# Designing a minibinder for a bS18 acetyltransferase

The target is the [ribosomal protein bS18]-alanine N-acetyltransferase of [Eubacterium] infirmum, or possibly one domain of it.

Target sequence: MIIRAAEQMDIDAIVRVENACFSTPWSIDAIKHEICENKLADFMIACDEENNIIGYIGIWTLLDECQINRIAVMPEKRKIGIGKTILNHVIELTRDMGVKSWYLEVRESNTAAQALYRNAGFSSVGTRKNYYINPVEDAVLMSLEEADA

The starting binder has 66 residues: MRRELIRWIFSAYQRSQQGSNDEPINEGAKLFKEDPEAVKAFLDELISKGTPEFIELVEKTVNKIQ

Here is the predicted structure of the unmutated complex.
Amino acid sequence: MIIRAAEQMDIDAIVRVENACFSTPWSIDAIKHEICENKLADFMIACDEENNIIGYIGIWTLLDECQINRIAVMPEKRKIGIGKTILNHVIELTRDMGVKSWYLEVRESNTAAQALYRNAGFSSVGTRKNYYINPVEDAVLMSLEEADA
Amino acid sequence: MRRELIRWIFSAYQRSQQGSNDEPINEGAKLFKEDPEAVKAFLDELISKGTPEFIELVEKTVNKIQ
């Protein structure tokens, strides 16, 4: 498995993964903007040995803080640690760039994702009422803080 | 307040991609009035770190509350 920055040529494959993973997927234009134009954003893809995109992570960084906006793993590739591998890779990469704090929001009902984040060292630090729509649901705000370096 | 300012910038940038222009400055002005010293420290940090794309947003918001 190789993790690399997404390029414009990867967009169609990313859209296919997005549509497979989410009931309200990002549009192709939104994905293109994140990959090609958004200066805050880094969009990283995970590829298998046959160069198929099997997952990705989208983040924003500003100063020493990172917001994780999206993690996707192809449904048939879940439960074999790909999500944790992608997450840990990006945390390590951004740590080397000077990031000290990582944040994300996750649906209160998404206990599997929350467990993934806890196993990576994230902890719950708050709740955002009615943050999500379709259906309306509270978000759990989670953070990872860099230990003293 | 530093985290709230960073999250305000993230929110403002997200909204500008959706075509909304003036609301982030109004929201920032409320935060800026709550703790002007924290805002000054934040702007100094943005300048020292070489992130000029967000300095303009902060400066416009400071100018609104004068």

The target's site spans a helix bearing His33, a loop from Asn38 to Leu40, and several strands and loops that include Trp60 to Asn69, Tyr103, Arg128 and Glu145.

Every structure and binding effect here is computed, not measured. Each mutant carries swaps in the binder and is compared with the working design, the best so far. At first this is the starting binder, which has no reliable pose on the target.

## Mutant 1

What happens with Gln17→Leu in helix 1 and Glu45→Arg in helix 3?

Computed binding goes down, and the starting binder stays. One swap removes a polar group and the other reverses a charge, but neither design docks reliably, so contacts cannot explain the loss.

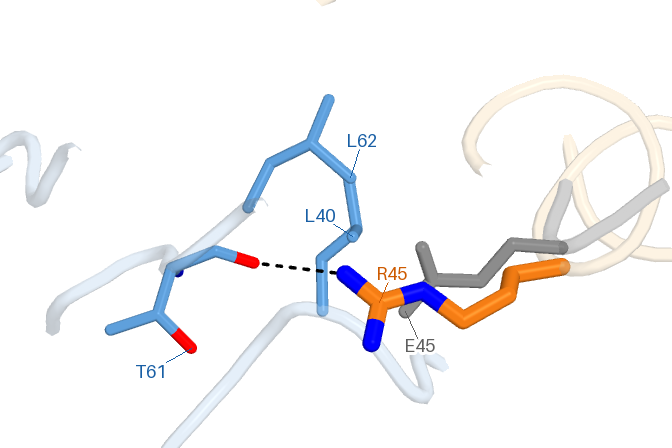
Glu45→Arg with target Leu40, Thr61 and Leu62, the old binder laid onto the new pose (old side chain gray, new one orange, target residues blue). In every panel, a dashed line is a polar contact in that particular model; the description keeps to bonds found in a majority of the models.

## Mutant 2

How does the binder respond to Tyr13→Phe in helix 1 and Thr51→Ser in a loop?

Computed binding holds about level. These conservative swaps remove a hydroxyl and a methyl group, and the pose remains uncertain. Neither is kept.

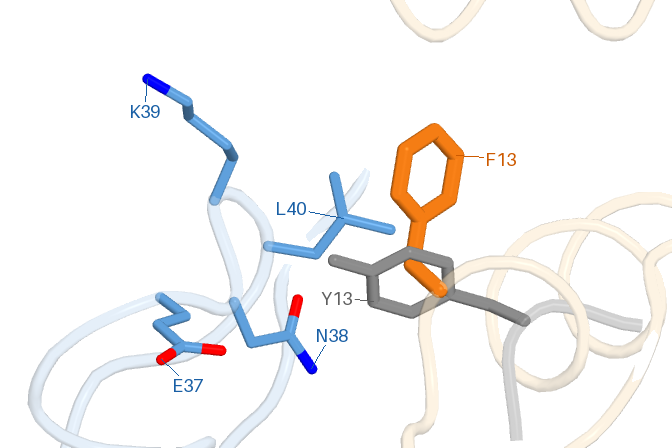
Tyr13→Phe with target Glu37, Asn38, Lys39 and Leu40.

## Mutant 3

What follows from Arg2→Val and Arg7→Gly, both in helix 1?

Computed binding goes down, so both arginines stay. Two positive charges are lost, and glycine tends to loosen a helix. Either could matter, but there is no dependable pose to check.

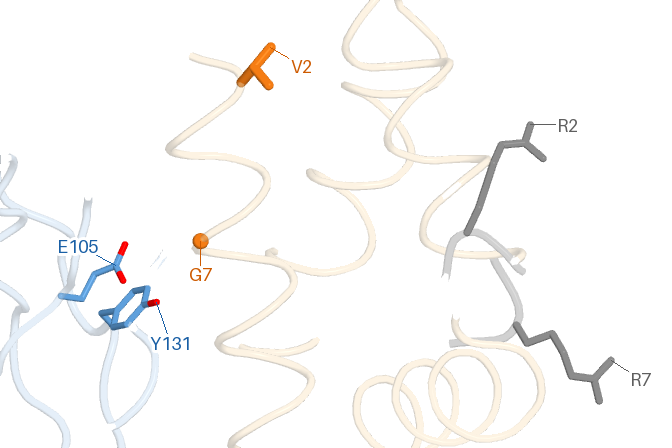
Arg7→Gly and Arg2→Val with target Glu105 and Tyr131, the old binder laid onto the new pose.

## Mutant 4

What do Ser11→His in helix 1 and Ala41→Glu in helix 3 do?

Computed binding goes up, and this becomes the working design. A defined pose emerges, in which His11 hydrogen-bonds to target Arg128 and rests against both it and Tyr131. A polar ring can reach and cover these side chains as serine cannot. Glu41 has no lasting contact, so histidine is the likelier cause, though the swaps are not tested separately.

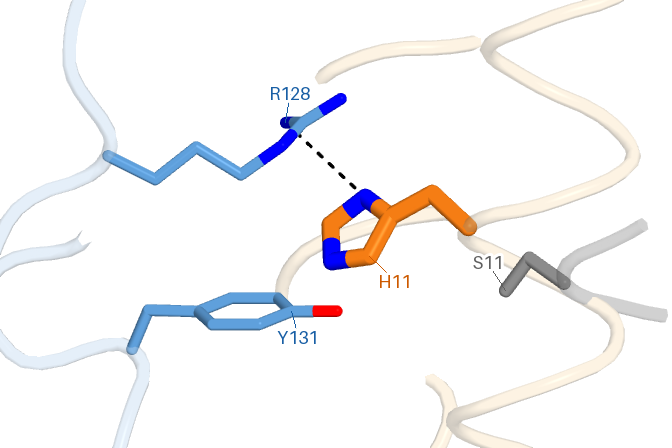
Ser11→His with target Arg128 and Tyr131.

## Mutant 5

How do Arg2→Lys and His11→Gly, both in helix 1, fare?

Computed binding goes down, and the swaps are dropped. In the working design, Arg2 lies against target Leu63 and forms a salt bridge with Asp64. Lysine keeps the charge with less reach, while glycine has nothing to offer target Arg128 and Tyr131. The pose becomes uncertain, perhaps because both holds weaken together.

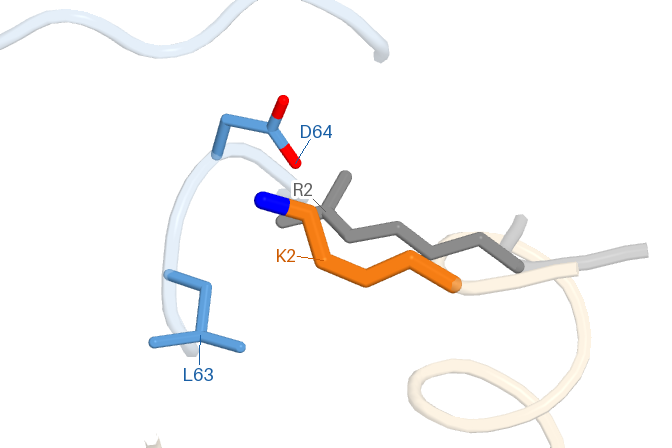
Arg2→Lys with target Leu63 and Asp64.

## Mutant 6

What is the effect of Gln17→Ala in helix 1 with Leu46→Glu in helix 3?

Computed binding goes down sharply, and neither swap is kept. Gln17 only grazes target His33 and Glu34, whereas Leu46 sits against target Leu62. Forcing a charge into that hydrophobic contact is the more plausible reason that the mutant no longer docks reliably.

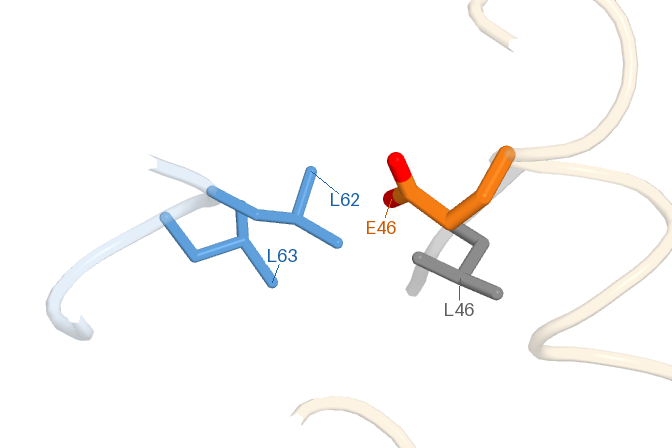
Leu46→Glu with target Leu62 and Leu63.

## Mutant 7

What comes of Arg3→Asn in helix 1 and Lys49→Glu in helix 3?

The pair sends computed binding down and is discarded. Arg3 forms salt bridges with target Glu65 and Glu145 and a hydrogen bond with Ser101; short, neutral asparagine cannot replace that network. Lys49 touches target Leu63, and reversing its charge near the acidic Asp64 may also hurt. No clear pose survives.

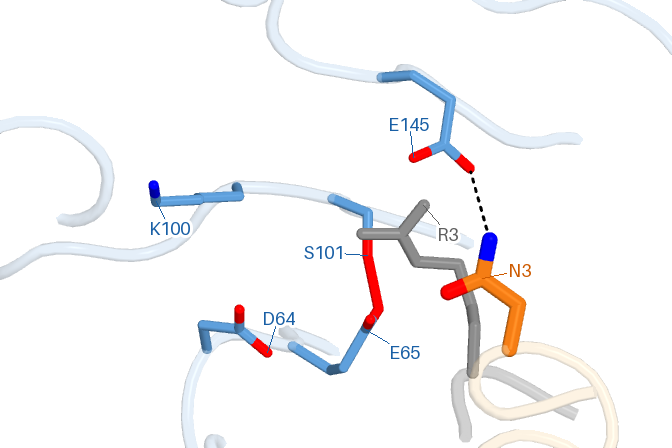
Arg3→Asn with target Asp64, Glu65, Lys100, Ser101 and Glu145.

## Mutant 8

What does Ile9→Leu in helix 1 do on its own?

Computed binding barely moves, and isoleucine stays. Leucine loses isoleucine's contact with target Leu62. Binder Thr51 picks up target Leu40, while binder Phe10, Tyr13 and Phe42 each give up a contact. Such reshuffling at little cost suggests that position 9 is not a main anchor.

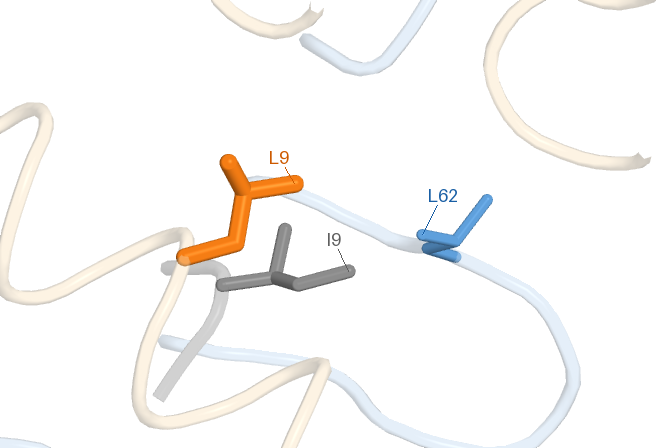
Ile9→Leu with target Leu62.

## Mutant 9

Where do Leu46→Gly in helix 3 and Phe54→Leu in helix 4 lead?

Computed binding goes down, and the working design stands. Leu46 and Phe54 both meet target Leu62, and Phe54 also covers target Leu40. Shrinking both probably leaves this hydrophobic patch underfilled, which would fit the loss of a dependable pose.

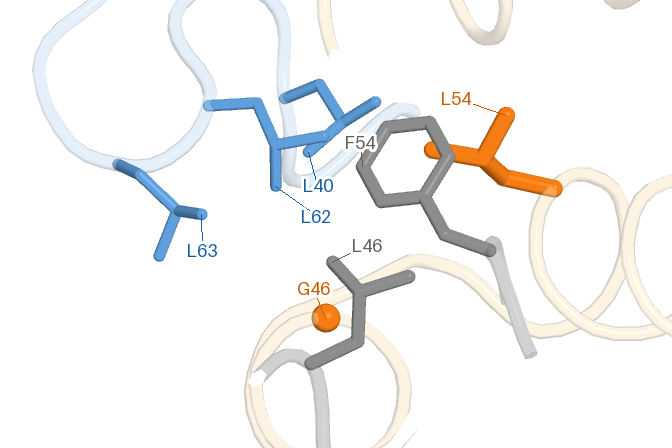
Phe54→Leu and Leu46→Gly with target Leu40, Leu62 and Leu63.

## Mutant 10

What results from Arg2→Glu in helix 1 and Glu53→Tyr in helix 4?

Computed binding goes down steeply, so both are rejected. Glutamate at position 2 turns a salt-bridge partner for target Asp64 into a like charge. Tyrosine at 53 replaces an acid lying against target Lys39 with a bulky neutral ring. Either mismatch could explain why the pose becomes unreliable.

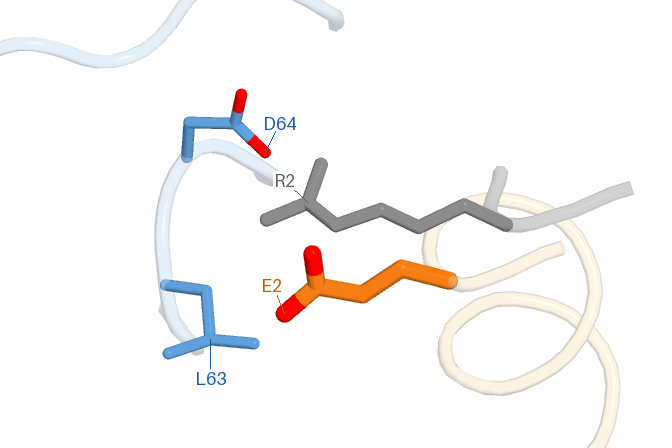
Arg2→Glu with target Leu63 and Asp64.

## Mutant 11

What happens with Gln14→Arg alone in helix 1?

Computed binding goes up, and Arg14 joins the working design. Like glutamine, it leans on target Trp60 and hydrogen-bonds to Tyr131. It adds a hydrogen bond to target Asn69 and a salt bridge to Glu105. The gain belongs to this swap, probably because the longer, charged side chain reaches new partners while keeping the old ones.

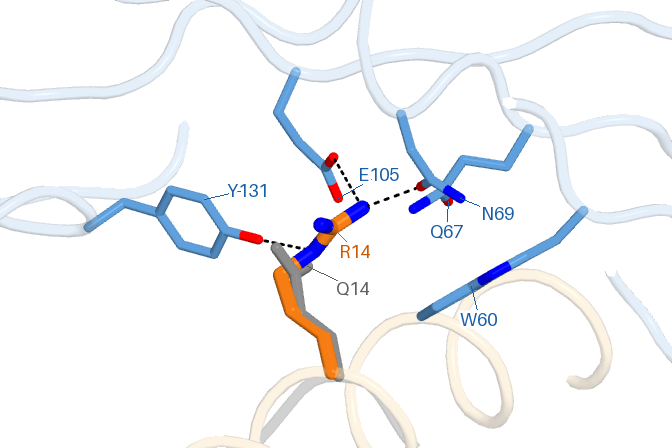
Gln14→Arg with target Trp60, Gln67, Asn69, Glu105 and Tyr131.

## Mutant 12

How does the design take Pro24→Ala in helix 2 and Phe54→Trp in helix 4?

Up goes computed binding, and both swaps are carried forward. Trp54 keeps the contact with target Leu40, trades Leu62 for Trp60 and Asn38, and hydrogen-bonds to Asn38. Its large ring with an NH donor seems suited to this partly polar surface. Binder Phe42 and Lys49 now meet target Leu62. Position 24 has no stable contact either way, although alanine could help by steadying its helix.

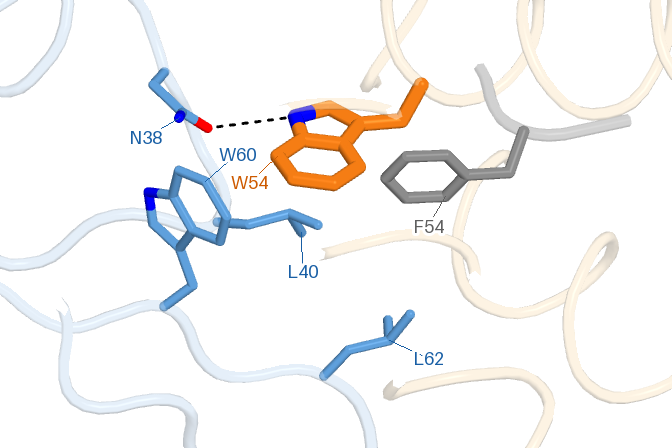
Phe54→Trp with target Asn38, Leu40, Trp60 and Leu62.

## Mutant 13

What do His11→Asp in helix 1 and Thr51→Phe in the loop bring?

Computed binding goes down a long way, and neither is kept. Asp11 gains a salt bridge to target Arg128 but loses histidine's packing against it and Tyr131. Position 51 shifts from target Leu40 to Leu62, and binder Arg7 loses its bonds to target Glu65 and Ser101. The bulky phenylalanine may displace the binder; in any case, the new salt bridge does not offset the losses.

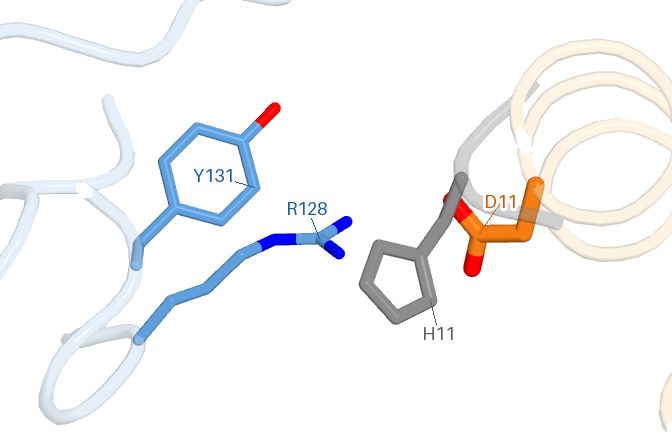
His11→Asp with target Arg128 and Tyr131.

## Mutant 14

How do Arg7→Met in helix 1 and Glu53→Gln in helix 4 turn out?

Computed binding goes down heavily, and the pair is dropped. Methionine still touches target Tyr103, but cannot make arginine's salt bridges to Glu65 and Glu145 or its hydrogen bond to Ser101. Gln53 loses the hydrogen bond to target His33 and merely brushes Lys39. Both swaps roughly preserve shape, which suggests that charge matters at one or both positions.

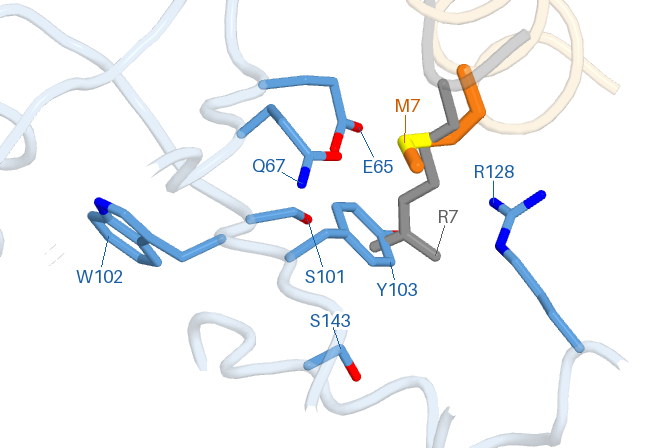
Arg7→Met with target Glu65, Ser101, Tyr103 and neighboring residues.

## Mutant 15

What about Arg7→Leu and Glu53→Arg at the same two positions?

Again computed binding goes far down, leaving the working design unchanged. Leu7 retains only the contact with target Tyr103. Arg53 rests on target His33 without the hydrogen bond, and binder Trp54 lets go of target Asn38. Binder Arg3 gains hydrogen bonds to target Ser101 and Tyr103, evidently too little to compensate. The blame cannot be divided between the swaps.

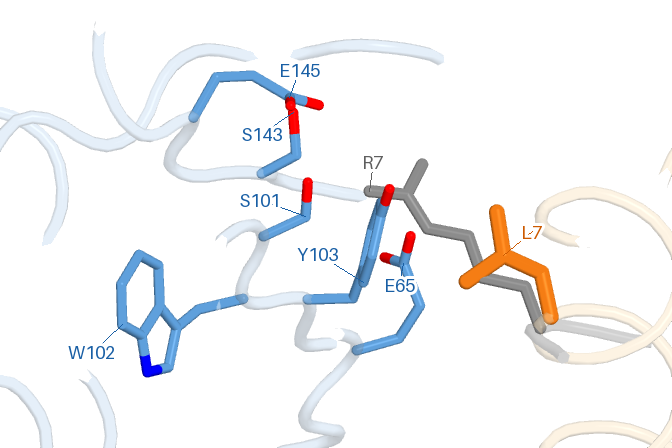
Arg7→Leu with target Glu65, Ser101, Tyr103 and Glu145.

## Mutant 16

What follows from Phe42→Val in helix 3 and Thr51→Ala in the loop?

Computed binding goes up sharply, making this the working design. Val42 only skims target Leu62 and Leu63, where phenylalanine pressed on Leu62. Position 51 moves from target Leu40 to Lys39. Binder Arg3, Tyr13 and Glu41 gain contacts with target Ser101, Asn38 and Leu63, respectively, while binder Arg15 and Lys49 each lose one. Smaller side chains may let the binder seat better, but the contacts do not fully explain so large a gain.

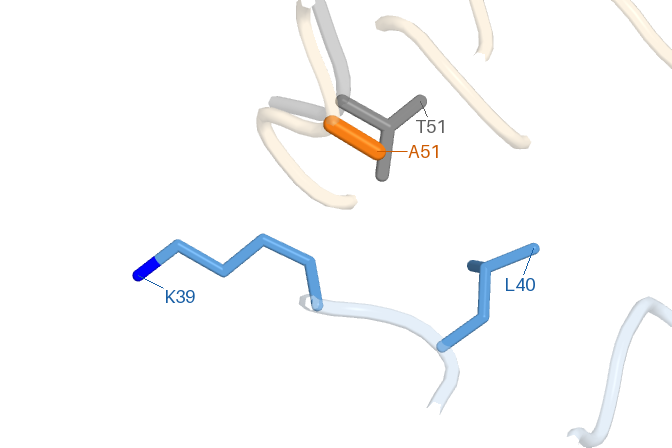
Thr51→Ala with target Lys39 and Leu40.

## Mutant 17

What is the effect of Glu45→Lys in helix 3 with Ile65→Ala in the terminal loop?

Computed binding stays about the same, and neither swap is adopted. Lysine lies against target Leu62 and Leu63 as glutamate does, suggesting that the carbon stem makes the contact. Binder position 65 has no steady partner before or after. Binder Tyr13 loses its hydrogen bond to target Asn38 at little apparent cost.

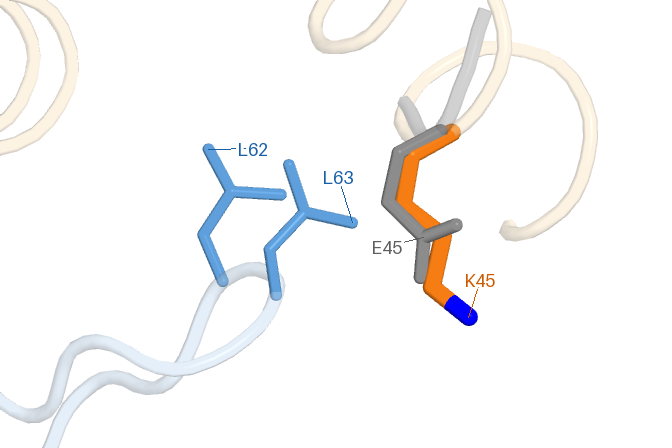
Glu45→Lys with target Leu62 and Leu63.

## Mutant 18

How does Glu45→Lys fare alongside Asn63→Lys in helix 4?

Computed binding is essentially unchanged, so the working design stays. Lys45 again meets target Leu62 and Leu63, and binder position 63 makes no lasting contact in either form. Binder Arg3 gains packing against target Glu65, with no evident benefit.

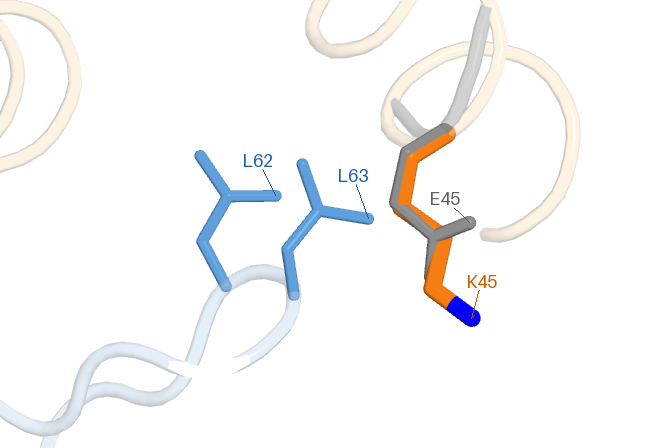
Glu45→Lys with target Leu62 and Leu63.

## Mutant 19

What happens when Glu45→Lys is paired with Lys49→Leu, also in helix 3?

There is no clear change in computed binding, and the swaps are not kept. Position 45 holds the same two target leucines. Lys49 rests on target Leu40, whereas the shorter leucine only grazes Lys39, Leu40 and Leu62. A more hydrophobic residue seems to add little unless it sits snugly.

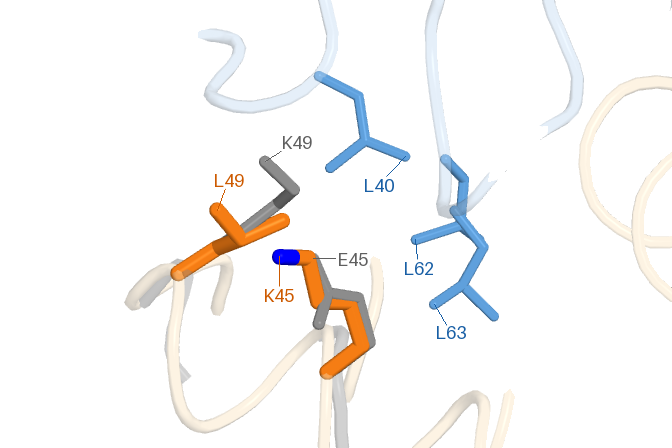
Glu45→Lys and Lys49→Leu with target Leu40, Leu62 and Leu63.

## The resulting design

The best design overall is mutant 16: MRRELIRWIFHAYRRSQQGSNDEAINEGAKLFKEDPEAVKEVLDELISKGAPEWIELVEKTVNKIQ

It carries Ser11→His, Gln14→Arg, Pro24→Ala, Ala41→Glu, Phe42→Val, Thr51→Ala and Phe54→Trp. Its computed binding is far above the start's, and its interface is predicted with confidence.

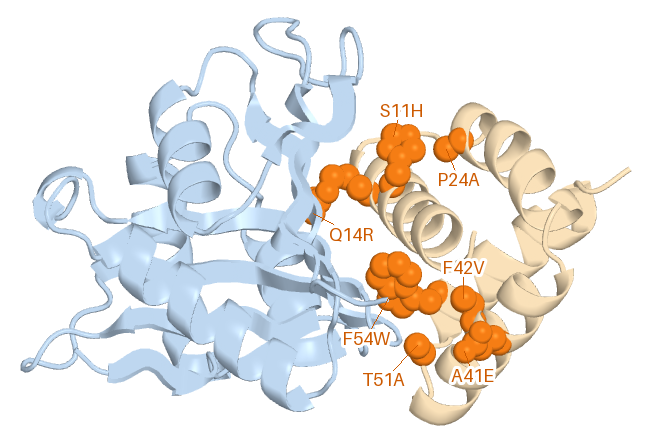
The whole final complex, with the target pale blue, the binder pale orange and side chains that differ from the start as orange spheres.

## What this target wants from a binder

The predictions favor arginines along helix 1: Arg2 for target Asp64, and Arg3 and Arg7 for target Glu65, Glu145 and Ser101. Further along, they favor His11 against target Arg128 and Arg14 against target Trp60 and Asn69. Arg14 is the only gain isolated by a single swap; the other preferences are inferred from paired swaps and contacts.

The target's hydrophobic patch of Leu40, Trp60, Leu62 and Leu63 is covered by binder Ile6, Phe10, Tyr13, Leu46 and Trp54. The models favor a hydrophobic side chain at 46 and a large aromatic at 54, with smaller residues at 42 and 51. At the rim, they favor binder Glu53, which hydrogen-bonds to target His33. Binder position 45 accepts glutamate or lysine, and positions 9, 49, 63 and 65 each tolerate a swap.

The predictions argue against replacing the arginines at 2, 3 and 7, putting glycine or aspartate at 11, charging or emptying position 46, adding bulk at 51, or removing the acid at 53.